Student: Which part of the target does this binder cover?

Tutor: A mostly greasy surface, built from helices and the loops beside them, with a few polar spots at its edge. The target is a putative S-adenosylmethionine-dependent methyltransferase, MSMEI_2290, from Planctomycetia, and the chain shown may be only one domain of it. Structures and binding changes alike are computed, not measured: a model scores interfaces that are themselves predicted.

Student: Here are the two starting sequences.
Target: MNDLIEVVSDFTPKTAWEKHVTATRWGKYITDVEQRLILQGQELAGPPVTALEIGIGGGRWGKMLSDLGWQITGTDIDRASLDICLERIPHAECICVEPGSEEFPSPSESVRLLLGIEVSEMLECDWFIQEAQRVLEPGGVFVGVFQNRSSLRGLLKNWFPTKGDPNASTHYKVAYSPWRKQMTKHGFNMIEEEGLCWLPFFSRGSDSRMIPAAVAVEQWSGLRRMASLSPWIVFIAQKVG
Starting binder: MLTKEEKEELVEDLHKILWKKLTKIAKSKGIDDVDDSDKELLRSWVNSLVDVFLIRIAKASGSNGPLEEFKKEYM

Modelled complex:
Amino acid sequence: MNDLIEVVSDFTPKTAWEKHVTATRWGKYITDVEQRLILQGQELAGPPVTALEIGIGGGRWGKMLSDLGWQITGTDIDRASLDICLERIPHAECICVEPGSEEFPSPSESVRLLLGIEVSEMLECDWFIQEAQRVLEPGGVFVGVFQNRSSLRGLLKNWFPTKGDPNASTHYKVAYSPWRKQMTKHGFNMIEEEGLCWLPFFSRGSDSRMIPAAVAVEQWSGLRRMASLSPWIVFIAQKVG
Amino acid sequence: MLTKEEKEELVEDLHKILWKKLTKIAKSKGIDDVDDSDKELLRSWVNSLVDVFLIRIAKASGSNGPLEEFKKEYM
């Protein structure tokens, strides 16, 4: 089993997020999984027609999809990032949306592929699921990253009252599992679900030399198949009918 | 049904297994020294993995049997 796949070649990072994820071992780990599932999802959705990316940023993933033949529509609240995106993808439709907007710019059943990468605060909301269902064609594909904010510590706090920080993470709520049920209720079939980010996140250690070893343990232990308990879940969903 | 002592032993064994595997793989990648700050982060990570395995073991026992027994006894 190989270590993390190297970050996309020829990509010049320009946003702060891009610089971080291309420069760190943690970023490469995340990139490997996200890229693989985005590529799997777009192949499931193909052939390329219209793709919508919510929170497109500087167009890191949008550029990859554009190179594969997708027509890109991207949204973000940050105009500066969209300017970078348009430089990278001159024919993309880049739409700056108001913070708090609860609708996608696309007509009903006009999108074959939807991306919601690392926009978990929106993605977990019911309006987001409803809009995803609305804009996708029947059989259309939704690839996303769900950041499971429920804490395993909260679940174990009920089992083992810890003497630790009383302000530690709240109760373990199966935030992914209830959300997953709402996805199914809205007509999505979950095709792939991969759990990741058992490692420390952004803080110190994001470029630790130990990350490749920790990733190998994660893979060896089968943790990637335990999606509902994972800090992050990368998923591929398909709209049924 | 696991006693309290058996559960504590399981936790300790899981820690040993995970830490041993981690350090073995790290050595195979040429990493013999672990920075003190990395040790703390990795220790926290191992604790989280143990928690996941305990929950998985409880679920694998069917209708949350070990988990429910654990809750009744200690919560």

Tutor: On the target, the helical part of the site includes L152, L155, L156, W159, M210, A213 and V217, and the loops add F160, W198, P200, F201, S208 and R209. The binder is a three-helix miniprotein. In the starting model its helix 1 lies along M210 and A213. Its helix 2 places W45 against W198 and P200, with a hydrogen bond to the backbone of W198, while D38 hydrogen-bonds to S208.

Student: The first step is V34→I, in the binder's loop between helices 1 and 2. V34 packs against the target's M210. If the variant were made, would it be predicted to lose grip on the target?

Tutor: No, its predicted grip tightens, and V34→I joins the reference. I34 still packs on M210. The likely reason is size: isoleucine offers a little more greasy surface to the methionine.

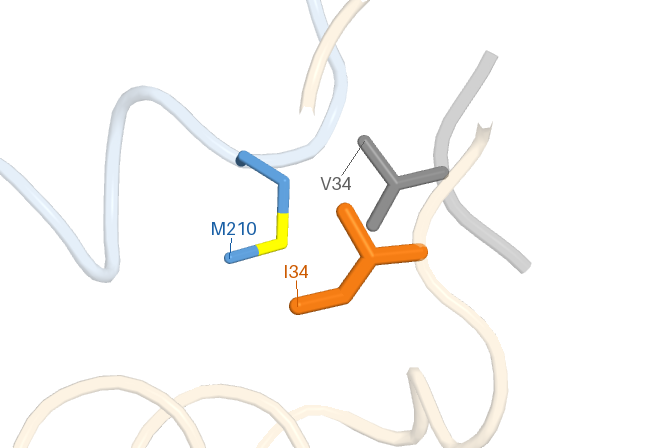
V34→I in close-up, with the old side chain gray, the new one orange and the target's M210 blue. The close-ups each come from a single predicted structure, whose polar contacts are dashed; a bond that most other predictions lack is treated as absent in the text.

Student: Now consider K29→R + I31→R. K29, in helix 1, packs on the target's P212 and A213; I31, in the loop, packs on R209 and M210. Does the pair raise, lower or preserve predicted binding?

Tutor: Lowers it, by a wide margin, so the reference stands. The model finds no pose it trusts, so there are no new contacts to read. K29→R keeps its positive charge, but I31→R swaps a greasy side chain for a charged one near the target's own R209. Repulsion there may contribute, though the pair can't be separated.

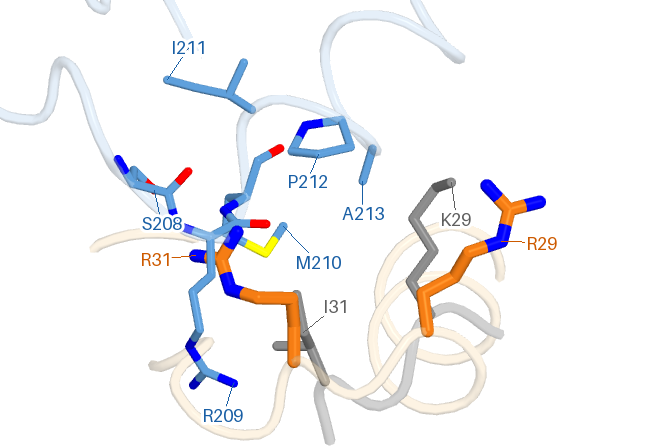
K29→R + I31→R laid onto the earlier design's pose, near the target's R209, M210, P212 and A213.

Student: Take K29→F alone, then, at the same spot over P212 and A213. Does it give the binder better predicted affinity than the reference has?

Tutor: No, poorer predicted affinity, and the reference keeps K29. F29 rests on the same two target residues, so the contacts don't explain the drop. The mutation does remove a positive charge, which may matter.

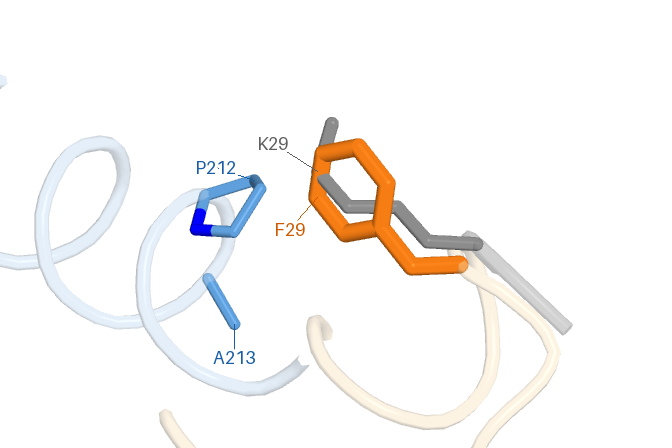
K29→F in close-up, with the target's P212 and A213.

Student: Next is L67→V in helix 3, where L67 has no steady contact with the target. Does it leave predicted binding intact?

Tutor: Yes, essentially untouched in the prediction, and the reference doesn't change. V67 makes no steady contact either, while I55 in helix 2 picks up the target's L229. Trimming one greasy side chain to another away from the interface plausibly costs little.

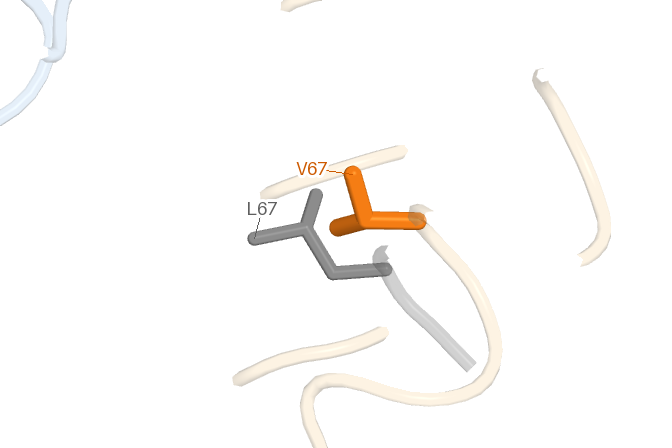
L67→V in close-up, with no target residue near enough to be drawn.

Student: The next step joins S48→G + L49→I, neighbors in helix 2. S48 only grazes the target's L156, and L49 packs on L223. Would this variant be expected to lose its grip?

Tutor: No, the model expects a tighter grip, and both mutations enter the reference. Yet G48 still just grazes L156 and I49 still packs on L223. The contacts don't show why it gains, or which mutation matters.

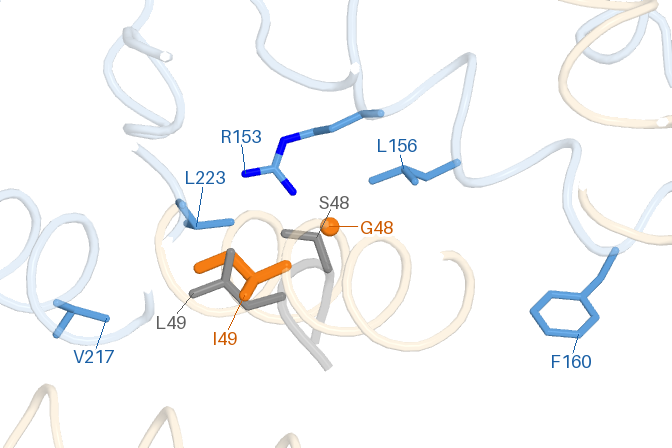
S48→G + L49→I in close-up, with the target's L156 and L223 among the residues drawn.

Student: Consider D51→T + I55→V, also in helix 2. Neither old residue holds a steady target contact in the reference. Is predicted binding raised, lowered or preserved?

Tutor: Preserved, so the reference stays put. T51 now packs on the target's L152, and V55 lightly meets L229. Any benefit from those contacts may be too small to register, or may be offset elsewhere.

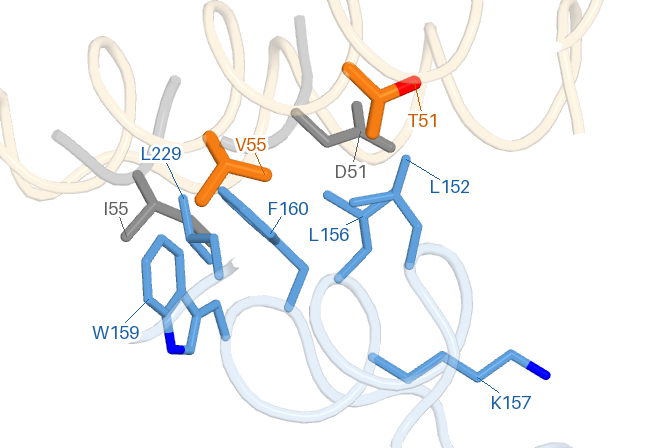
D51→T + I55→V in close-up, with the target's L152, L156, W159 and L229 among the residues drawn.

Student: What about N47→D in helix 2? N47 has no steady contact with the target. Does the mutation give better predicted affinity than the reference?

Tutor: No, about equal predicted affinity, and N47 remains. D47 also lacks a steady contact, though I55 gains one with the target's L152. A new negative charge probably matters little where nothing on the target engages it.

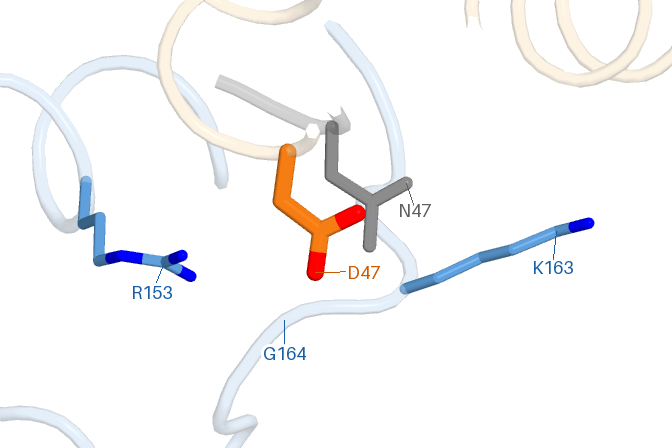
N47→D in close-up, with the target's R153, K163 and G164.

Student: Now L54→H + Y74→L, in helices 2 and 3. Neither old residue steadily touches the target. Does the pair leave predicted binding intact?

Tutor: No, it's predicted to impair binding severely, and the reference is kept. The new residues don't touch the target either, but the whole pose shifts. K21 loses W220, I25 loses A216 and A26 loses M210, while W19 gains M210, L22 gains F201 and I31 gains P212. Swapping greasy L54 for polar histidine may disturb the binder itself, but the pair hides which mutation is responsible.

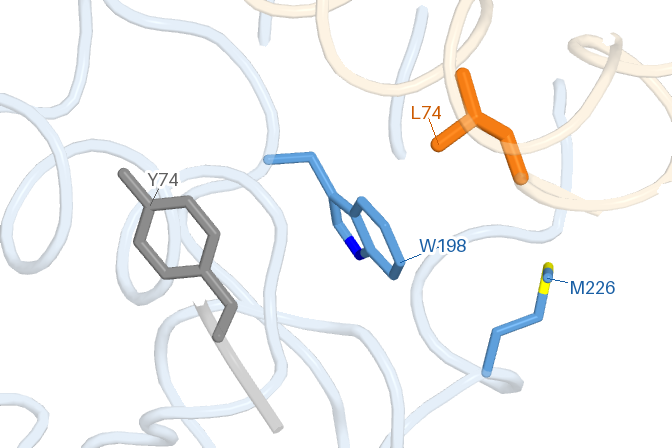
Y74→L, with the old binder laid onto the new pose, near the target's W198 and M226.

Student: Next, K29→F + I55→V + I57→E. K29 packs on the target's P212 and A213; I55 and I57, in helix 2, have no steady target contact. Would this triple be predicted to lose grip?

Tutor: Yes, its predicted grip loosens greatly, and none of the three is carried forward. The model settles on no reliable pose. K29→F was already unfavorable alone, so it may contribute, but the size of this fall can't be assigned to any one mutation.

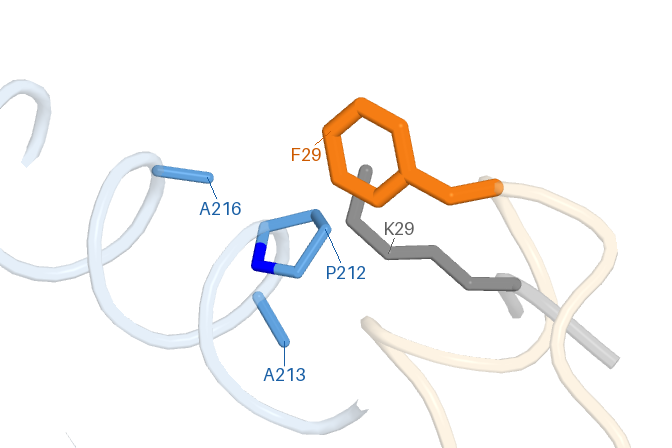
K29→F from this triple in close-up, with the target's P212, A213 and A216.

Student: Consider H15→F + I25→V in helix 1. H15 doesn't steadily touch the target, while I25 packs on A213 and A216. Does the pair raise, lower or preserve predicted binding?

Tutor: Raises it, and both mutations join the reference. F15 still makes no steady contact; V25 packs on A213 and V217. The pose shifts too: L22 trades A213 for F201, I31 gains P212 and W45 gains L152, while K21 loses W220 and A26 loses M210. The gain may come from that resettling, but neither mutation can claim it.

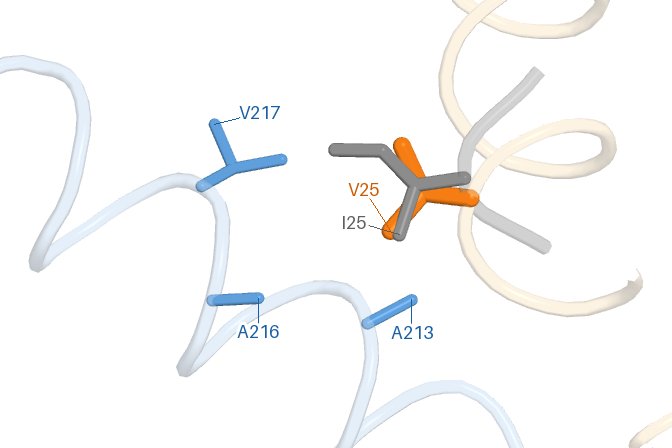
I25→V in close-up, with the target's A213, A216 and V217.

Student: The next step is L41→F + I49→V in helix 2. L41 packs on the target's P200, and I49 now packs on L152. Is the predicted affinity better than the reference's?

Tutor: No, far poorer predicted affinity, so L41 and I49 stay. V49 keeps L152, but F41 hardly meets P200. The larger ring may fit badly there, though I49→V could share the blame.

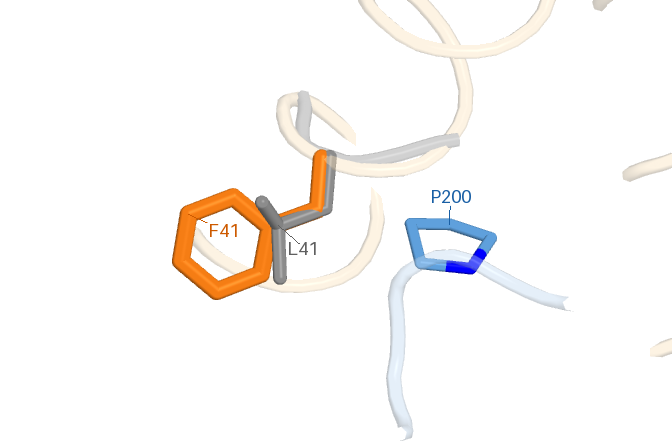
L41→F in close-up, with the target's P200.

Student: Now K71→N in helix 3. K71 hydrogen-bonds to the backbone of the target's W159 and packs on F160. Does this leave predicted binding intact?

Tutor: No, it's predicted to impair binding badly, and the reference retains K71. N71 has no steady target contact. W45 also loses its hydrogen bond to W198's backbone, D38 loses M210 and V52 loses L156, while W19 gains M210. Asparagine is shorter and uncharged, so it probably can't replace what lysine does here.

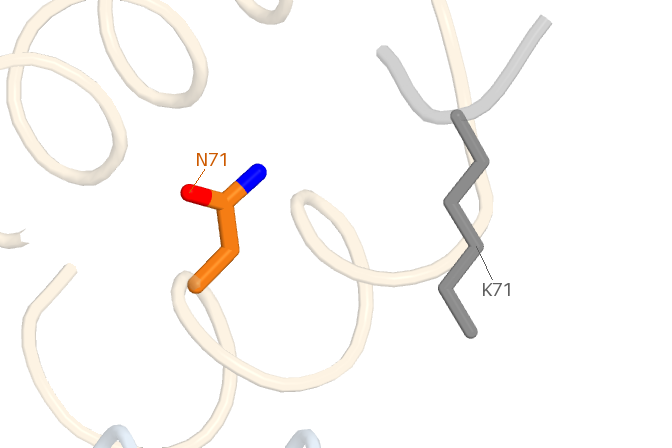
K71→N, with the old binder laid onto the new pose and no target residue near enough to be drawn.

Student: Next is G48→F + V52→L in helix 2. G48 grazes the target's L152 and L156; V52 packs on L152, L155, L156 and W159. Would the variant be expected to lose grip?

Tutor: Yes, a much looser grip is predicted, and the reference is unchanged. F48 packs on L152, L156, W159 and F160, but L52 keeps only W159. W45 loses its hydrogen bond to W198's backbone, and I55 loses W159. The added bulk may displace better-placed neighbors, so new contacts don't guarantee a gain.

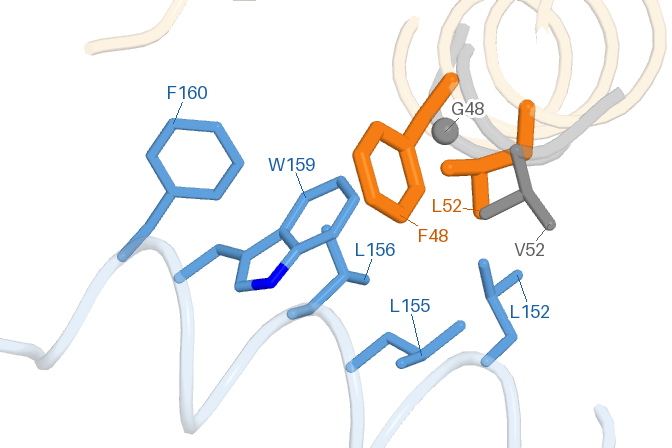
G48→F + V52→L in close-up, with the target's L152, L155, L156, W159 and F160.

Student: Consider I34→Q + V52→I. I34 packs on the target's M210, and V52 on L152, L155, L156 and W159. Is predicted binding raised, lowered or preserved?

Tutor: Lowered, and heavily, so I34 and V52 stay. No trustworthy pose emerges. Polar glutamine is a poor match for greasy M210, which may explain part of the loss; the role of V52→I remains unclear.

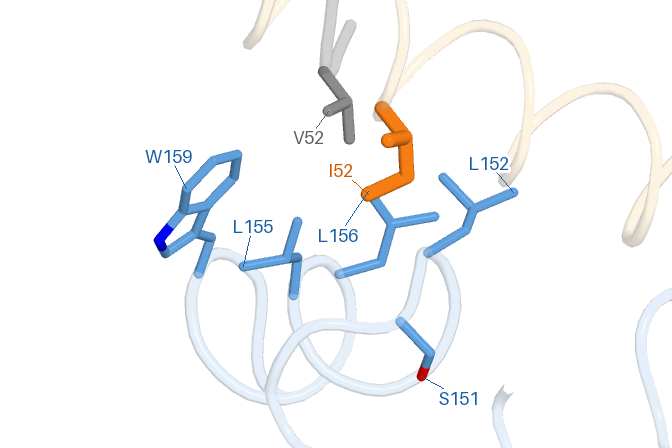
V52→I laid onto the earlier design's pose, with the target's L152, L155, L156 and W159 among the residues drawn.

Student: Next, L42→F + R56→F + I57→E, all in helix 2. L42 packs on the target's P200 and F201, R56 only skims L155 and W159, and I57 has no steady contact. Does the triple have better predicted affinity than the reference?

Tutor: Yes, better predicted affinity, and all three are adopted. F42 keeps P200 and F201, F56 now packs firmly on L155 and W159, and E57 still touches nothing steadily. W19 and A26 also gain M210, and L22 gains A213. An aromatic ring at 56 suits that greasy patch better than a charged arginine, a plausible reason, though the three mutations aren't separated.

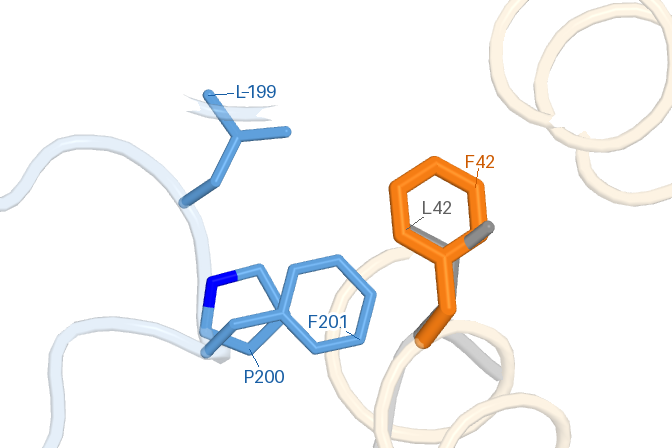
L42→F in close-up, with the target's L199, P200 and F201.

Student: Which design ends up as the overall best?

Tutor: This one, which carries V34→I, S48→G, L49→I, H15→F, I25→V, L42→F, R56→F and I57→E. Its predicted binding is far stronger than the starting design's.
Final binder: MLTKEEKEELVEDLFKILWKKLTKVAKSKGIDDIDDSDKELFRSWVNGIVDVFLIFEAKASGSNGPLEEFKKEYM

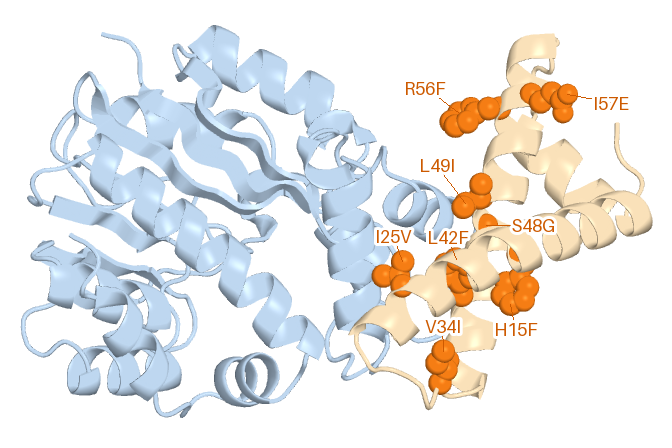
The whole final complex, with the target pale blue, the binder pale orange and the side chains that differ from the start shown as orange spheres.

Student: So what does this target want from a binder?

Tutor: The predictions favor a greasy face with a few well-placed polar contacts. On helix 1, L22, V25 and A26 cover M210, A213 and V217. I34 adds to the cover over M210, where a greasy side chain is favored and glutamine appeared only in a losing pair. On helix 2, L41, F42 and W45 meet the stretch from W198 to F201, while I49, V52, I55 and F56 cover L152 through F160.

Size needs care. Phenylalanine came with gains at 42 and 56, but with losses at 41 and 48, always alongside other mutations. V52 looks best left alone, since both replacements sat in losing pairs.

Among polar positions, K71 has the clearest support, because K71→N failed by itself. K29 is also worth keeping: phenylalanine alone lowered predicted binding there. D38, which bonds to S208 and packs on F201 and M210, and W45, with its bond to W198's backbone, look valuable but were never mutated.

What to avoid is a polar or charged side chain facing the greasy center, or bulk added merely to collect contacts. Positions away from the target need caution too: L67→V and N47→D changed little, but L54→H + Y74→L was costly.